The starting design was a 66-residue minibinder against a flavodoxin-like fold domain-containing protein from Gammaproteobacteria. Its first helix lay along a largely hydrophobic target surface, and its first strand paired with a target strand. All structures and binding outcomes here were computed, not measured.

Target sequence: MTKNILIINANPKRSSFCQHLADTYEREAREQNNTQRVNLSALQFNPSLDCGYDDEQPLEPDLQVFQQQIAWADHVVIVSPIWWGSLPAKFKGLFDRSFLPGFAFKYQGYTPVPLLTDKTSRIILTMDAPPQSLQDQAASVIAQLDVFTLQFSGFQPSAVSLFGSVVAASESEKSAWVNEIKQLGRAAK

Starting binder: EDLLDFFDEPFLEWAERFAKRLKAFSNRKFKVRAPGGTVTVPVGRKFSEKFLRRFLIFFFFFFFRQ

Below, residues numbered above 100 belong to the target and the rest to the binder. The binder's Trp14, Phe18, Leu22 and Phe25 covered a patch running from Pro112 past Phe152 and Val147 to Ile142. Phe30 and Arg33 lay along the paired strand, Pro35 met Trp177, and several phenylalanines gathered around Tyr110. Each variant was compared with its parent sequence, the best design up to that point.

## Variant 1

Phe11Met + Pro35Thr + Phe64Met was predicted to bind much more weakly. Pro35 had nestled against Ser165, Ala168, Ala169 and Trp177, whereas threonine kept only Ser165. Both methionines made backbone hydrogen bonds without reproducing the rings' packing on Tyr110, which Phe6 and Phe7 also left. Losses at either site could have contributed.

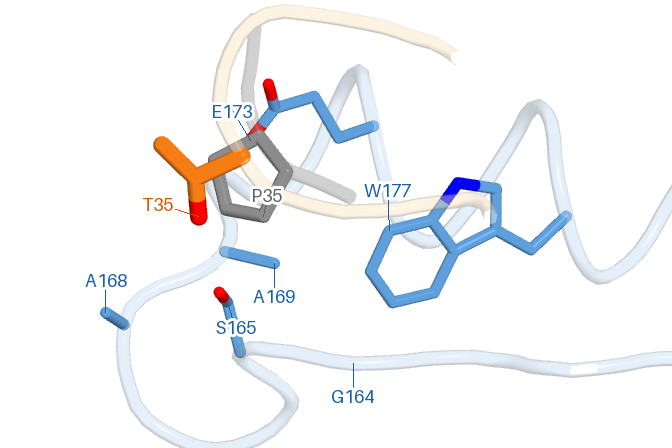
Pro35Thr near target Ser165, Ala168, Ala169 and Trp177, with the old side chain gray, the new one orange and target residues blue. Only one of the repeated predictions is pictured each time, with dashes for its possible hydrogen bonds; the text counts only contacts that most of the models share.

## Variant 2

Asp8Thr + Phe18Arg + Pro35Val + Gly44Glu was predicted to weaken binding greatly, and the binder could not be placed reliably. Asp8 and Gly44 had been peripheral, but Phe18 had rested on Val147, Phe148 and Phe152. Putting a charge into that greasy patch was plausibly costly, as was losing proline's rigid ring.

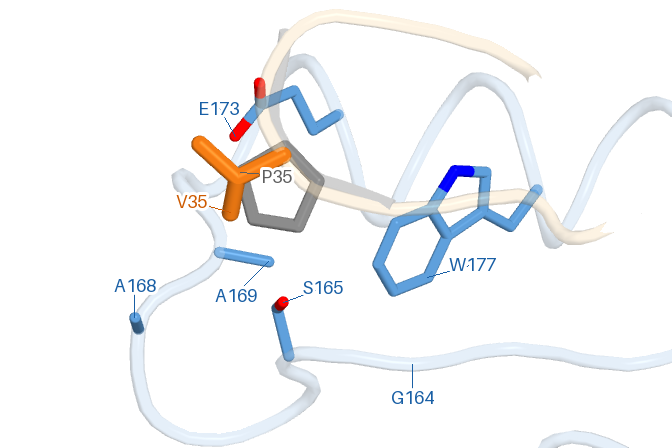
Pro35Val beside target Ser165, Ala168, Ala169 and Trp177.

## Variant 3

With Lys31Trp + Arg33His + Phe63Trp + Phe64Val, the modelled interface deteriorated sharply, leaving no trustworthy pose. Arg33 had stretched across Phe163 and Trp177 to form a salt bridge with Glu180. Histidine, shorter and mostly neutral, probably could not do the same, while Val64 offered less surface to Tyr107 and Tyr110.

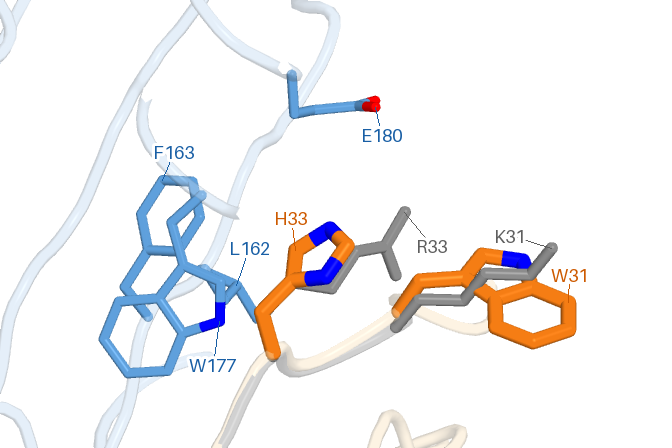
Arg33His and Lys31Trp with target Leu162, Phe163, Trp177 and Glu180.

## Variant 4

Pro10Gln + Arg21Tyr + Arg28Tyr was predicted to bind far more weakly, and its placement was uncertain. Arg28 had paired with Asp146 and hydrogen-bonded to the Ser158 backbone, while Arg21 had bonded to the Gln151 backbone. Neutral tyrosine cannot form the salt bridge, which may explain part of the decline.

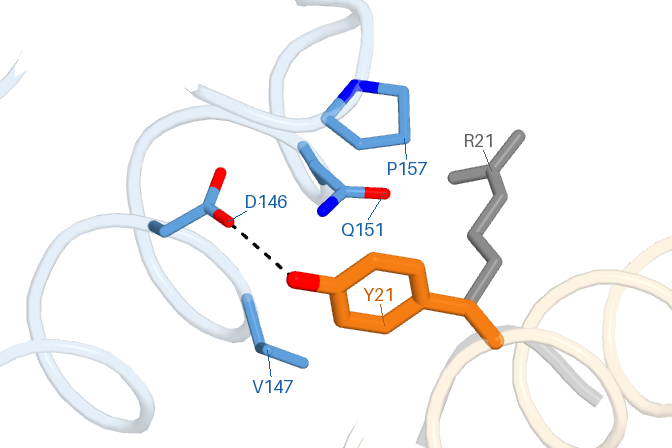
Arg21Tyr near target Asp146, Val147, Gln151 and Pro157.

## Variant 5

Much weaker binding was predicted for Phe7Leu + Phe18Asn + Phe25Gly + Arg33Lys, which had no dependable pose. Phe25 had covered Ala139, Ile142, Ala143 and Val147. Glycine removed that side chain and may have loosened the helix, while Asn18 brought polarity to a hydrophobic position. Lys33 preserved the charge, but its own effect could not be separated.

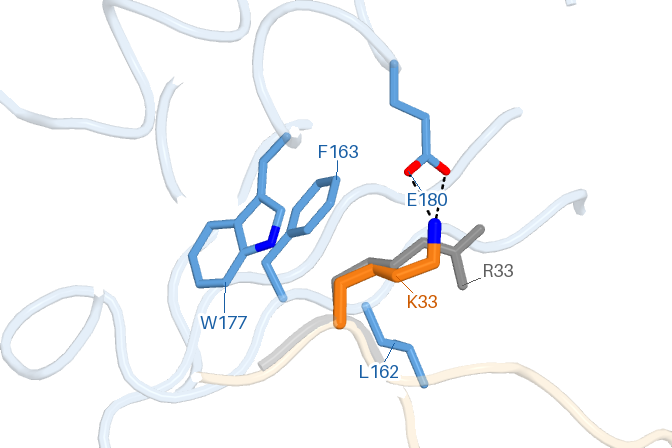
Arg33Lys alongside target Phe163, Trp177 and Glu180.

## Variant 6

Phe11Ile + Val41Asn + Phe64Pro was predicted to weaken binding severely. No convincing arrangement emerged, so only the old contacts offered clues. Both phenylalanines had leaned on Tyr110, and Val41 on Gln135. Besides removing an aromatic ring, Pro64 may have distorted the end of the binder's second helix.

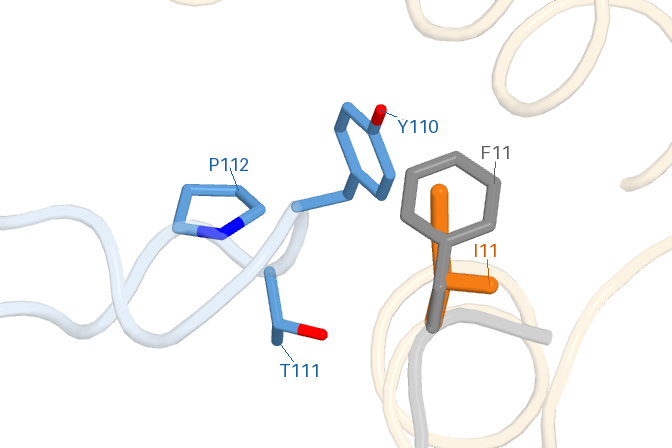
Phe11Ile next to target Tyr110, Thr111 and Pro112.

## Variant 7

After Phe25Tyr + Arg28Gly + Phe60Asp + Phe64Tyr, the modelled interface deteriorated greatly and the binder's position was unresolved. Gly28 had no side chain to pair with Asp146. The hydroxyl of Tyr25 and the charge of Asp60 would also have faced largely nonpolar surfaces, where shedding water is expensive.

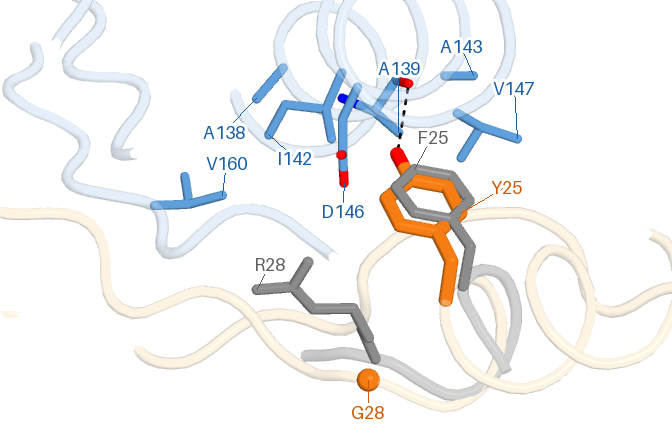
Phe25Tyr and Arg28Gly near target Ile142, Ala143, Asp146 and Val147.

## Variant 8

Asp8Gly + Phe11Leu + Phe30Leu + Phe64Asp was predicted to bind more weakly. The smaller Leu30 still reached Ile142 and Leu162 but missed Val160. Leu11 retained only the backbone bond to Thr111, and Asp64 traded aromatic packing for a hydrogen bond to Tyr107. Phe61 and Arg65 took over from Phe6 and Phe7 at Tyr110, and Phe60 met Phe152, apparently without making up the difference.

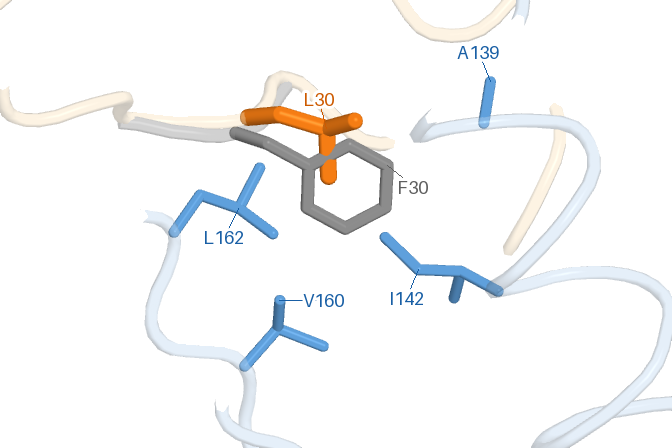
Phe30Leu among target Ile142, Val160 and Leu162.

## Variant 9

For Pro10Ser + Val43Trp + Gly44Ser, predicted binding was far weaker, with no reliable pose. Val43 had sat against Ala139, while the other replaced residues had only grazed the target. Tryptophan may have been too bulky there, or the loop may have needed glycine's flexibility.

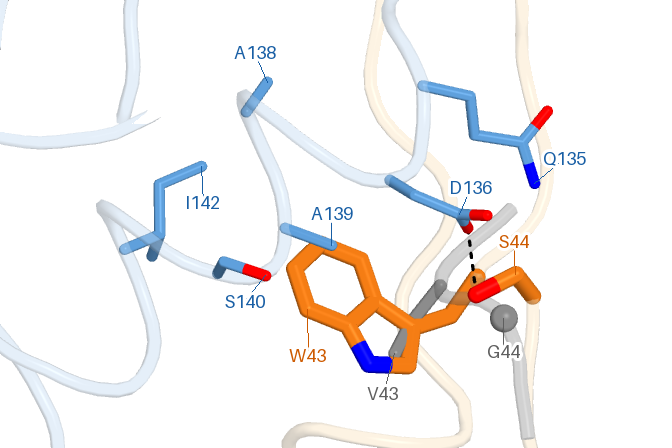
Val43Trp and Gly44Ser beside target Gln135, Asp136 and Ala139.

## Variant 10

Phe11Arg + Phe18Met + Phe25Tyr + Phe30Ser was predicted to weaken binding drastically, and the complex could not be modelled with confidence. Each replaced ring had been packed against the target. Charged Arg11 and small, polar Ser30 seemed especially poor matches for the surfaces around Pro112 and Val160, respectively.

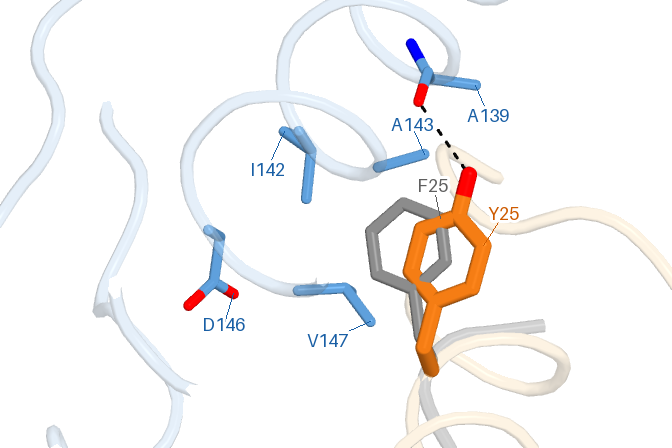
Phe25Tyr facing target Ala139, Ile142, Ala143 and Val147.

## Variant 11

Arg21Lys + Val41Ile + Val43Thr + Phe55Trp was predicted to bind more tightly. Ile41 kept valine's contact with Gln135, using a slightly larger side chain. However, Lys21 lost the hydrogen bond to Gln151, Thr43 only brushed Ala139, and position 55 still had no consistent target partner. The contacts therefore did not explain the gain. All four replacements were carried into the new parent sequence.

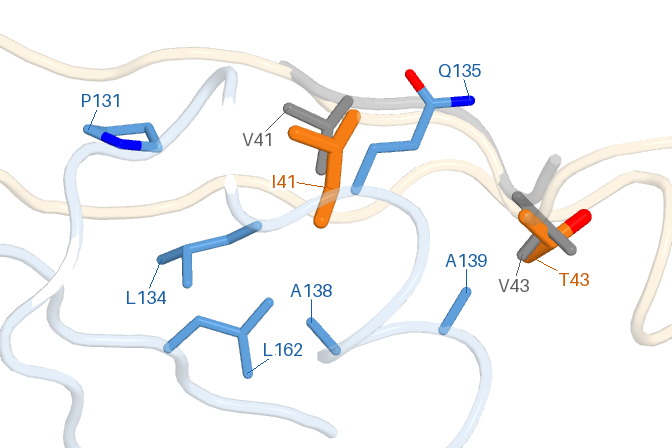
Val41Ile and Val43Thr near target Leu134, Gln135, Ala138 and Ala139.

## Variant 12

With Ala34Arg + Pro42Gly + Leu52Phe, the modelled interface improved. Arg34 stayed against Gly164 and reached Leu134 instead of Pro131; arginine's long hydrocarbon stem can pack despite its charged tip. Gly42 made a backbone hydrogen bond to Gln135, where proline had packed, and Phe52, like leucine, had no lasting target contact.

Elsewhere, Trp55 gained Phe148, Phe60 gained Phe152 and Phe25 regained Ala139, while Val32 left Pro131. The binder's second helix may have settled closer to the hydrophobic patch, though no single replacement could be credited. This variant became the parent sequence.

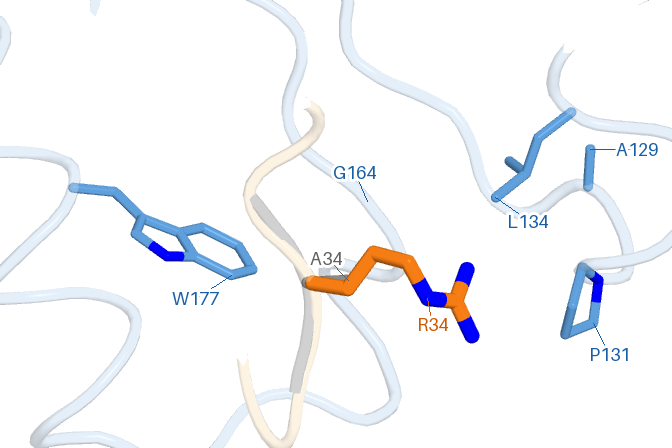
Ala34Arg with target Pro131, Leu134 and Gly164.

## Variant 13

Phe6Glu + Arg34Thr + Ile41Val was predicted to weaken binding. Glu6 lost the ring's contact with Tyr110, and Phe64 left that tyrosine too. The shorter Thr34 merely skimmed Leu134 and Gly164. Since Val41 still packed against Gln135, the other two replacements were the likelier causes.

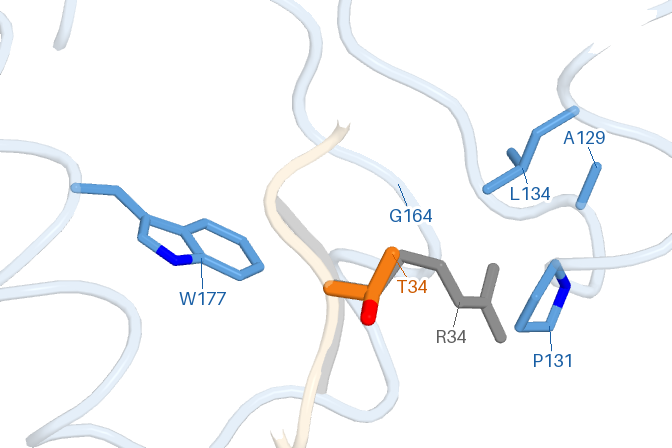
Arg34Thr near target Pro131, Leu134, Gly164 and Trp177.

## Variant 14

Phe30Asn + Lys31Phe + Arg33Val + Arg34Val was predicted to bind far more weakly, without a credible pose. Valine generally suits strands, but it could not replace Arg33's salt bridge to Glu180 and probably lacked Arg34's reach. Asn30 also put a polar group where a ring had covered Ile142, Val160 and Leu162.

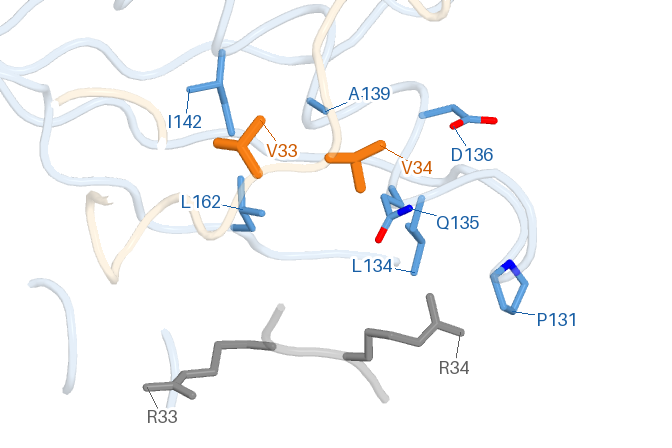
Arg33Val and Arg34Val, overlaid on the parent sequence's pose, with target Pro131, Leu134, Gln135 and Leu162.

## Variant 15

The modelled interface deteriorated badly with Phe18Val + Lys21Leu + Lys31Arg + Gly42Met, and no clear placement remained. The lysines had scarcely engaged the target. Valine, although hydrophobic, was probably too small to span Val147, Phe148 and Phe152, and Met42 may have restricted the loop that bonded to Gln135.

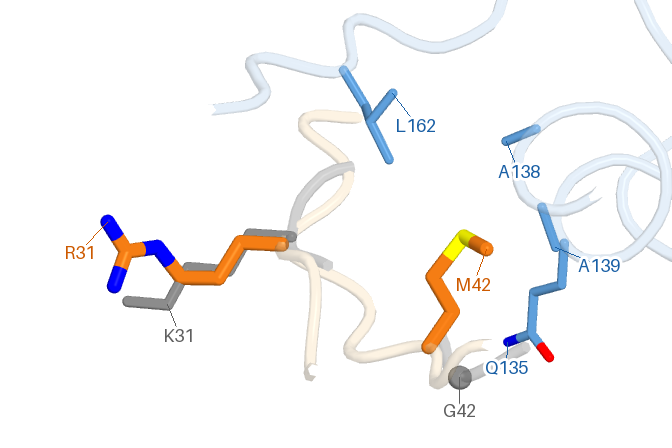
Gly42Met and Lys31Arg with target Gln135, Ala138, Ala139 and Leu162.

## Variant 16

Lys21Pro + Pro35Ala + Trp55Phe was predicted to weaken binding greatly. Ala35 kept Ala168 and Ala169 and made a backbone bond to Ser165, but lost Trp177. The smaller Phe55 no longer reached Phe148. Pro21 remained marginal to Gln151, yet a proline within the first helix could have disturbed its backbone.

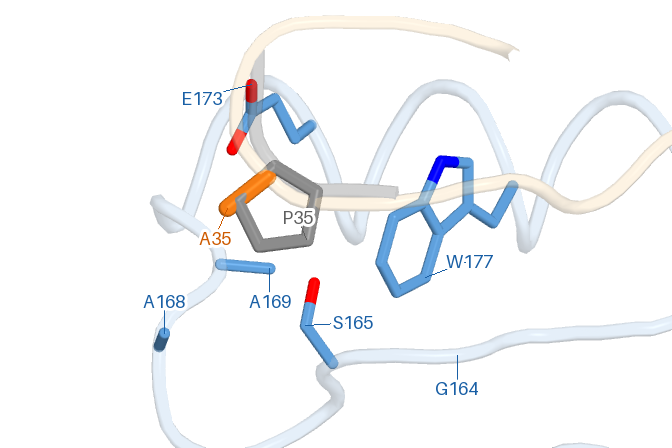
Pro35Ala beside target Ser165, Ala168, Ala169 and Trp177.

## The final design

Variant 12 was the best overall, carrying Arg21Lys + Ala34Arg + Val41Ile + Pro42Gly + Val43Thr + Leu52Phe + Phe55Trp. It was predicted to bind much more tightly than the starting design, with a confidently modelled interface.

Final binder: EDLLDFFDEPFLEWAERFAKKLKAFSNRKFKVRRPGGTVTIGTGRKFSEKFFRRWLIFFFFFFFRQ

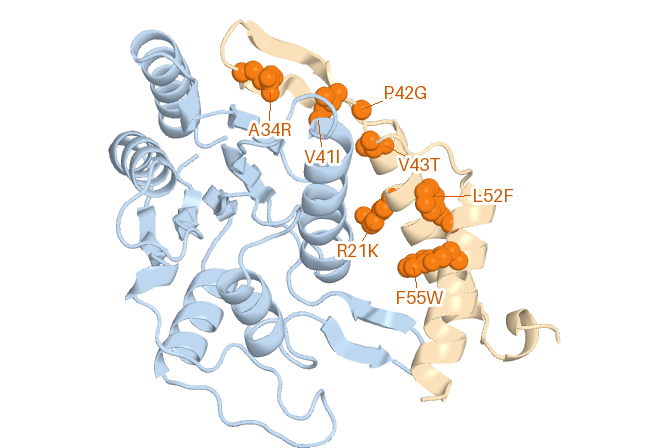
The final complex, with the target pale blue, the binder pale orange and side chains that differ from the start as orange spheres.

## What the predictions favored

Because replacements always came in groups, preferences at single positions remained inferences. The predictions favored large hydrophobic side chains at binder positions 14, 18, 22, 25 and 30, covering the target from Pro112 to Leu162, with Trp55 and Phe60 adding to that cover. They also favored phenylalanines at 6, 7, 11 and 64 around Tyr110.

Along the paired strand, they favored Arg28 and Arg33 opposite Asp146 and Glu180, a long side chain at 34 reaching Leu134, and Pro35 against Trp177. Positions 21 and 41 to 43 accepted some change, with lysine, isoleucine, glycine and threonine in the best design. The predictions argued against shrinking the interface rings or making them polar, removing the salt-bridging arginines, adding bulk at 42 or 43, and introducing proline into the helices.